A nanobody against an opisthorchiid dynein light chain

The surface covered by this nanobody lay near the amino terminus of its target, a dynein light chain from the fluke family Opisthorchiidae. It comprised the opening loop of the chain, a short β-strand and one face of the following helix, and it mixed hydrophobic side chains with charged ones. All structures and outcomes here were computed rather than measured, with the effect of each mutation judged from a model's assessment of the predicted interface.

Target sequence: MSEVKMIQSELPEAMEGSAVSYAKDAMKLRTTESEMAKHVKTKMDAAFGKHWHCVVGKNFGSYVTHDPGNYVFFYVDKMAFQISRFG

Starting nanobody: QVQLQESGGGLVQAGGSLRLSCTVSGRTFSDSRLGWFRQAAGKGREFVAAMRVKLNITYHTDSVKGRFTISKDSAKNTMYLQMNSLKPEDTAVYYCAHVDSDGSVRPAESYANWGQGTQVTVSS

Folding the sequences together gives this model.
């Protein structure tokens, strides 16, 4: 069973739960971080409207500007997912 | 009627470890949103950690990240708080609590049911 560590979230908890579920599915269905990011971004766009961005990796720094309330960062096991909306 | 029972508190030296337990009854554990809070003498209740059991999502306040780990044993309807590298500043009564809805897990106001608390005392 995957462990999810929520690091930072501005999302409503229902949307937060969807983001986590998409990330778990991405890790089951895809083999590269780039493919996982595409999967999650695509699902977020379809569910909540366009211009989501997703970065996936095991070790990275980041600092981004995003629309207020449209940011989440969490780990699924050792894999970090940064999901934000901008544009 | 959710009932919560904490255990595992006690006196420990700085740098030591304790594991707190919170047993949940009167509700399906897998659908629970559970939190740990602490209250030092003369202070308000402070969020420590929380878990959305269904999705296995964990949350920790910044001051305990890397030292405290929330976990669960669903077969025992029990949530745990593993506390390592304890400091005197961690001295408090620790409470487990349950959110009755899809409310946020960080604010104490979201929590409808609380345990009686267990004392943790960290000596220098």
């Amino acid at each position: 069973m995957s462990e999810v560590k929520m690091i930072q979230s501005e999302l409503p908890e229902a949307m937060e739960g969807s983001a986590v579920s998409y990330a778990k599915d991405a890790m089951k269905l895809r083999t590269t971080e780039s493919e996982m990011a595409k999967h999650v971004k695509t699902k977020m766009d379809a569910a909540f409207g366009k211009h989501w961005h997703c970065v996936v990796g095991k070790n990275f720094g980041s600092y981004v500007t995003h629309d207020p309330g449209n940011y989440v960062f969490f780990y699924v096991d050792k894999m970090a997912f940064q999901i934000s909306r901008f544009g | 009627q959710v009932q919560l029972q904490e255990s595992g508190g006690g006196l420990v030296q700085a740098g030591g470890s304790l594991r707190l337990s919170c047993t949940v009854s009167g509700r399906t554990f897998s659908d629970s949103r559970l939190g740990w809070f602490r209250q030092a003498a003369g202070k308000g209740r402070e969020f420590v950690a929380a878990m959305r059991v269904k999705l296995n999502i964990t949350y920790h306040t910044d001051s305990v990240k890397g030292r405290f780990t929330i976990s669960k044993d669903s077969a025992k309807n029990t949530m745990y708080l593993q506390m390592n590298s304890l400091k005197p500043e961690d001295t408090a009564v620790y409470y487990c609590a349950h959110v009755d809805s899809d409310g946020s897990v960080r604010p104490a106001e979201s929590y409808a049911n609380w345990g009686q608390g267990t004392q943790v005392t960290v000596s220098s």

Residues are numbered sequentially along each chain, without an antibody numbering scheme. In the starting model, the nanobody's CDR2 ran alongside the target strand, pairing its backbone with V4 and M6. R33 in CDR1 formed a salt bridge with the target's E13, while R52 in CDR2 formed one with E16 and hydrogen-bonded to the backbone of E13. Each design was made from the running best, initially this nanobody, and compared with it.

The first design carried S104N in CDR3, where the serine had only grazed the target's E13. It was a far poorer predicted binder. The model could no longer place the nanobody with confidence, so no new contacts could be read. The larger amide may have crowded the loop, but so faint an original contact did not explain so large a loss.

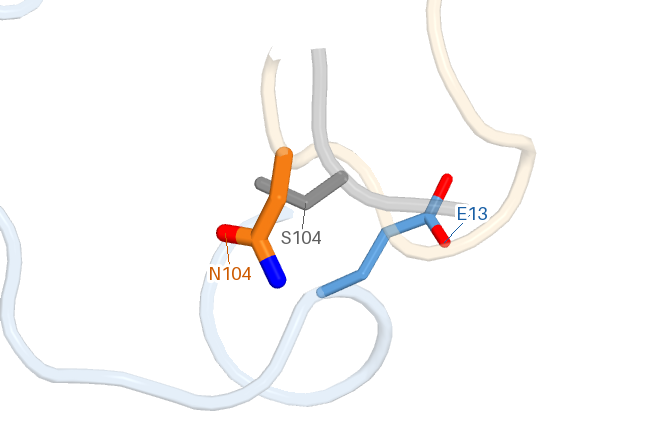
S104N is shown near the target's E13, with the old side chain in gray, the new one in orange and target residues in blue, as in all the close-ups. Only one of the repeated predictions is pictured each time, with dashes for its possible hydrogen bonds; a bond that most other predictions lack is treated as absent in the text.

D102N removed the charge from another CDR3 residue that just brushed the target's E13. This design was neither a better nor a poorer predicted binder to any clear degree, and it was not kept. The asparagine made no consistent contact with the target, and removing a negative charge near the glutamate apparently offered little.

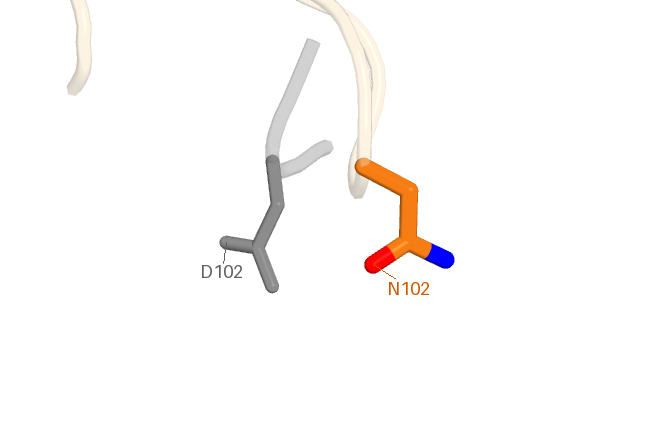
The D102N site is shown, with no target residue near enough to be drawn.

G103E added an acidic side chain at the neighboring position, also in marginal contact with the target's E13. The result was about as good a predicted binder as the starting nanobody, which remained the running best. The glutamate stayed at the fringe of E13, and the nanobody's L55 lost its packing against the target's G17. The loop seemed to have room for a side chain here but little use for this one.

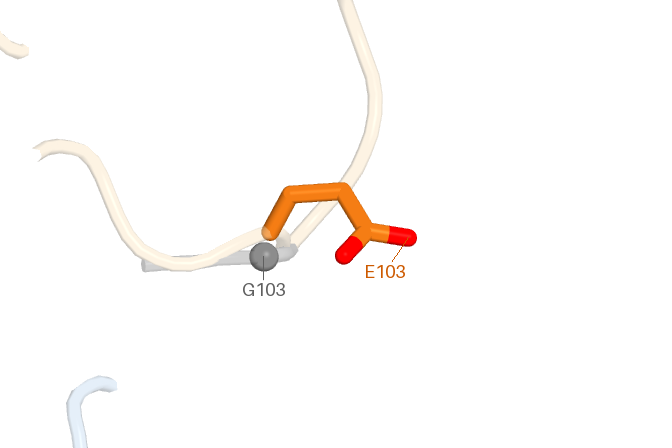
This view of G103E has no target residue within drawing range.

In CDR2, L55V shortened a leucine that rested on the target's G17 and hydrogen-bonded through its backbone to K24. A far poorer predicted binder resulted, with no reliable placement on the target. A glycine leaves a shallow hollow on a helix surface, which leucine can cover. Valine, shorter and branched closer to the backbone, may have failed to reach it.

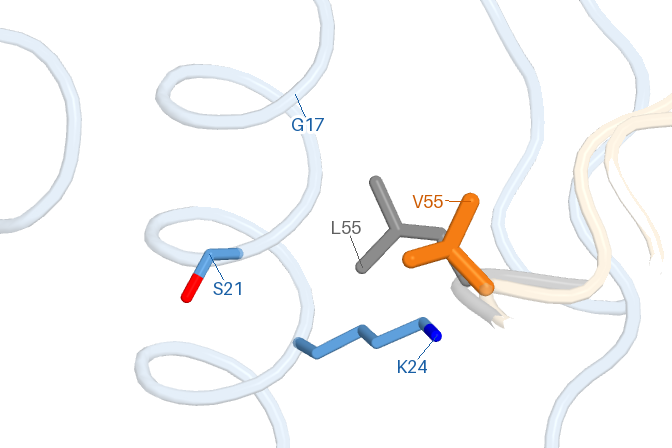
L55V is shown beside the target's G17, S21 and K24.

I57M altered the nanobody residue that lay against the target's V4, M6 and V20, a hydrophobic patch spanning strand and helix. The design was a poorer predicted binder, and its position on the target was uncertain. Methionine is also hydrophobic, so shape probably mattered: isoleucine is compact and favors an extended backbone, whereas methionine is longer and more flexible.

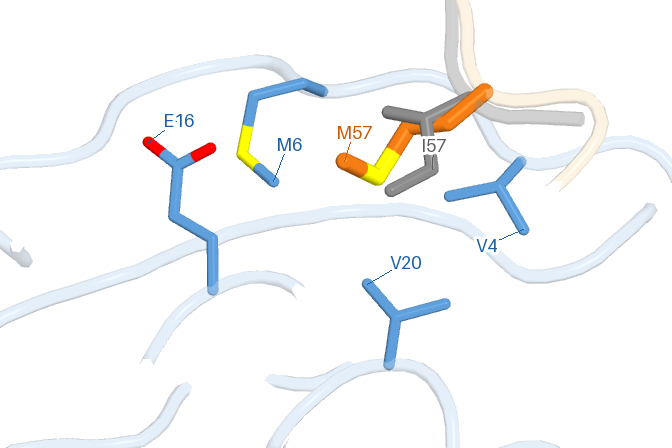
I57M appears with V4, M6, E16 and V20 of the target.

Y59L replaced a CDR2 tyrosine that lay against the target's M6 and E16 and also hydrogen-bonded to E16. This made the nanobody a far poorer predicted binder, for which no dependable complex emerged. Leucine has neither a flat ring nor a hydroxyl, and either loss could have contributed.

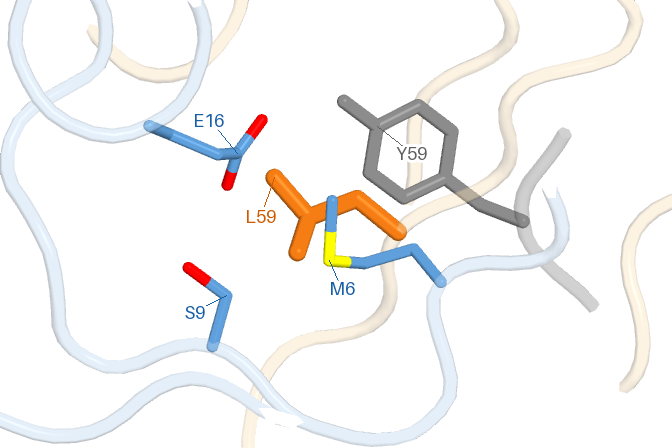
Y59L is drawn with the target's M6, S9 and E16.

The next design combined Y59F, S104T and V105S. Besides the tyrosine over the target's M6 and E16 and the serine near E13, it changed a CDR3 valine whose backbone hydrogen-bonded to E13. It too was a far poorer predicted binder, without a settled docking position. Phenylalanine kept the ring but could not donate a hydrogen bond to E16. That was a plausible cost, although the accompanying CDR3 mutations could equally have been responsible.

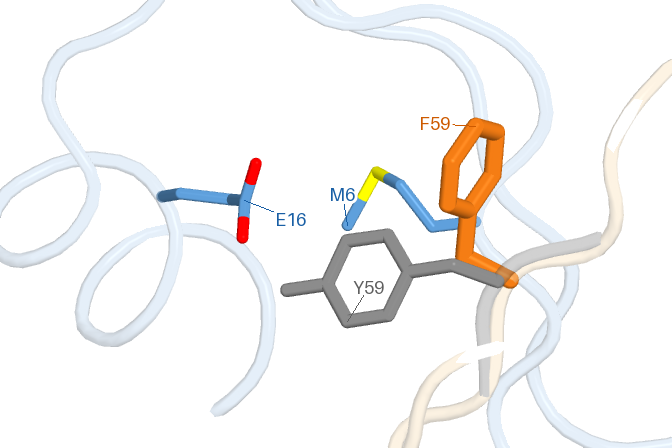
Y59F is shown near the target's M6 and E16, with the variant laid onto the earlier design's pose.

P107I changed a CDR3 proline that had no lasting contact with the target. The design was a better predicted binder and became the running best. The isoleucine made no lasting contact either, so the contacts did not account for the gain. Releasing proline's constraint on the backbone may have let the loop settle more favorably.

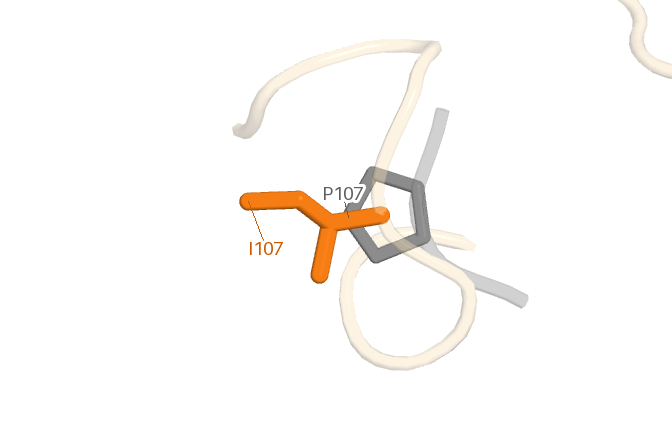
P107I is shown without target residues, none being close enough to draw.

With I107 in place, L55Y, N56Q and Y59N were introduced together in CDR2. L55 had covered the target's G17, and Y59 had met M6 and E16. N56 had rested on the target's M1, hydrogen-bonded to the backbone of S2 and paired its own backbone with V4. The combination was a far poorer predicted binder, and the model found no convincing arrangement for it. No single mutation could be blamed, though losses had already followed the separate replacement of L55 and Y59.

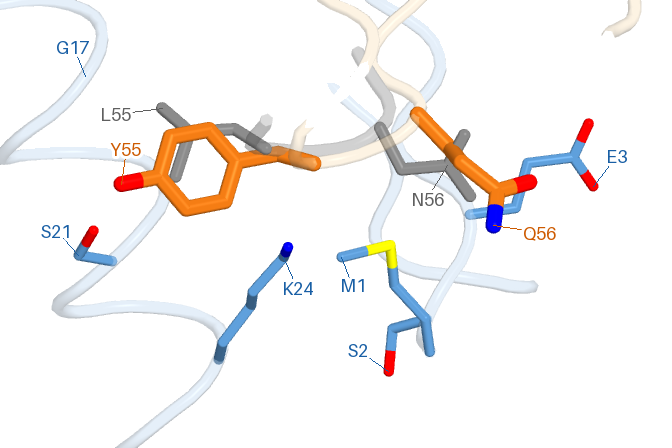
L55Y and N56Q are overlaid on the earlier design's pose, beside the target's M1, S2, E3, G17, S21 and K24.

N56G removed the side chain that touched the target's M1 and S2. It gave a poorer predicted binder. The backbone bond to the target's V4 survived, but both other contacts disappeared. Their loss, perhaps together with glycine's flexibility, probably left this end of the paired strand less secure.

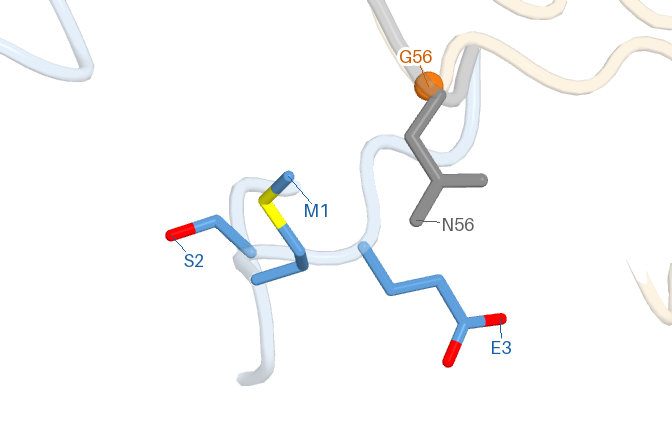
N56G is shown next to M1, S2 and E3 of the target.

N56L exchanged the same asparagine, with its contacts to the target's M1, S2 and V4, for a hydrophobic residue of similar size. The design was an essentially unchanged predicted binder and did not displace the running best. Leucine gave up the hydrogen bond to S2 but lay against M1 and E3 and kept the backbone pairing with V4. Taken with the glycine result, this suggested that packing could stand in for the polar contact.

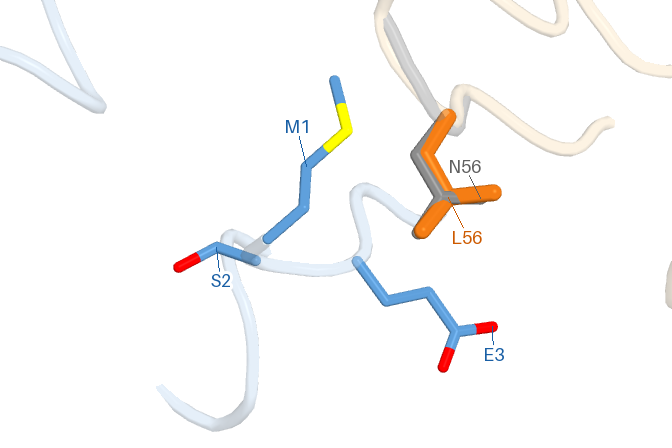
N56L is shown against the target's M1, S2 and E3.

V105M lengthened the CDR3 residue whose backbone bonded to the target's E13. The nanobody became a poorer predicted binder. Methionine held no steady contact with the target, and the hydrogen bond was gone. Although that bond came from the backbone, the valine side chain may have helped hold the loop in position to make it.

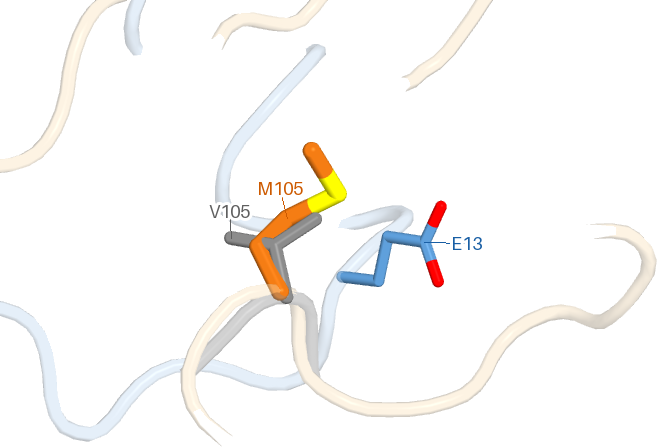
V105M appears with the target's E13.

R33Y, L55P and Y59R together replaced the nanobody's salt-bridge partner for the target's E13, its leucine over G17 and its tyrosine over M6 and E16. What emerged was a far poorer predicted binder with no trustworthy pose. Tyrosine could not supply the lost positive charge, and proline may have distorted CDR2. Arginine at position 59 could in principle have paired with E16, but its own effect could not be separated from the others.

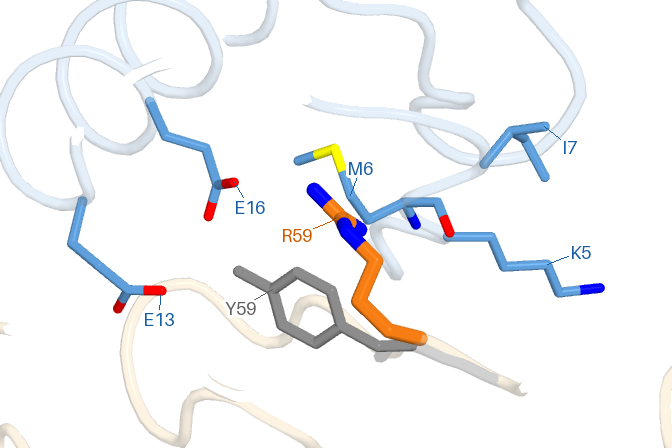
Y59R, laid onto the earlier design's pose, is shown with the target's K5, M6, I7, E13 and E16.

Another design joined S32Q in CDR1 with N56L and T58L in CDR2. S32 had no regular contact with the target, and N56 touched M1, S2 and V4 as before. T58 paired its backbone with the target's V4 and M6, and its side chain also bonded to the backbone of V4. This was a better predicted binder, and all three mutations passed into the running best.

Q32 stayed clear of the target. L56 lay against the target's M1 and E3, and L58 also packed against E3, giving up the threonine's side-chain bond while keeping the backbone pairing. The nanobody's Y59 no longer packed against E16. The leucines may have suited the nonpolar portions of M1 and E3, but N56L alone had made no clear difference, and neither other mutation was tested separately, so the gain belonged to the combination.

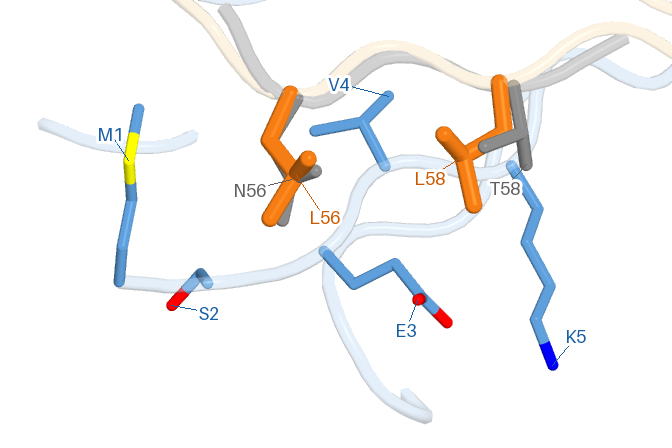
N56L and T58L are shown along the target's M1, S2, E3, V4 and K5.

D102E lengthened the CDR3 aspartate, which by then had no persistent contact with the target. The design proved a better predicted binder and took over as the running best. The glutamate also stayed out of contact, but the nanobody's Y59 regained its packing against the target's E16. The benefit was presumably indirect. Since asparagine had changed little here in an earlier background, length may have mattered more than charge.

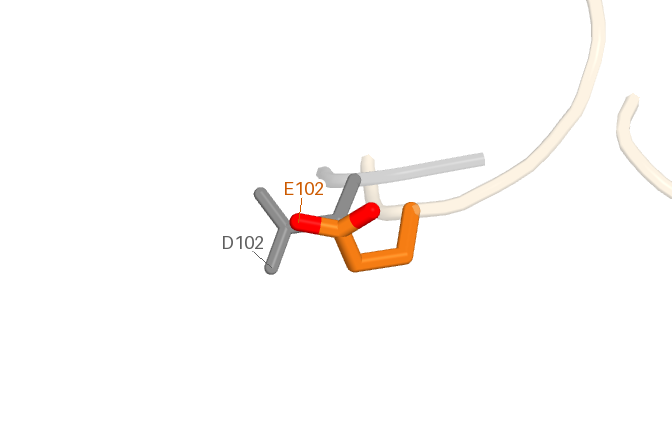
D102E is pictured with no target residue close enough to include.

L55F, L56I and V105Y then changed the nanobody's leucine over the target's G17, its leucine against M1 and E3, and its valine bonded to E13. The design was a far poorer predicted binder and could not be docked with any certainty. The aromatic rings may have been too bulky, or isoleucine's branching awkward, but the three effects could not be disentangled.

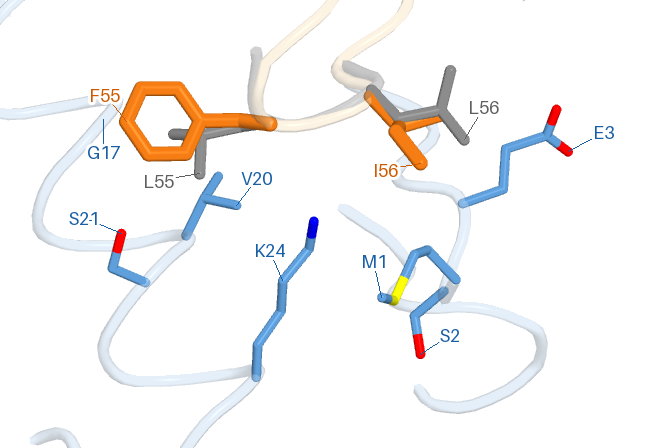
L56I and L55F are shown with the target's M1, S2, E3, G17, V20, S21 and K24.

The best design overall therefore carried S32Q, N56L, T58L, D102E and P107I. It was a far better predicted binder than the starting nanobody, although confidence in its modelled interface was only moderate.

Final nanobody: QVQLQESGGGLVQAGGSLRLSCTVSGRTFSDQRLGWFRQAAGKGREFVAAMRVKLLILYHTDSVKGRFTISKDSAKNTMYLQMNSLKPEDTAVYYCAHVDSEGSVRIAESYANWGQGTQVTVSS

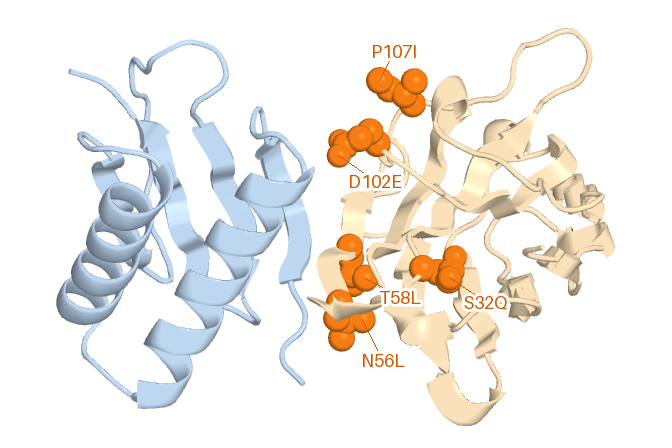
The whole final complex is shown with the target in pale blue, the nanobody in pale orange and the side chains that differ from the start as orange spheres.

For this target, the predictions favored a CDR2 that paired its backbone with the target's V4 and M6 and presented closely fitting side chains: leucine at 55 over G17, isoleucine at 57 on V4, M6 and V20, and tyrosine at 59 against M6 and E16. Position 56 accepted asparagine or leucine but fared worse with glycine, and leucine at 58 belonged to a favorable combination. The target's E13 and E16 were met by the nanobody's R33 and R52, neither tested alone, and by the backbone of V105. In CDR3, the predictions favored keeping S104 and V105 while placing glutamate at 102 and isoleucine at 107, outside direct contact. They weighed against replacing L55, I57 or Y59, even with the other hydrophobic residues tried, and against the larger side chains tried at 104 and 105.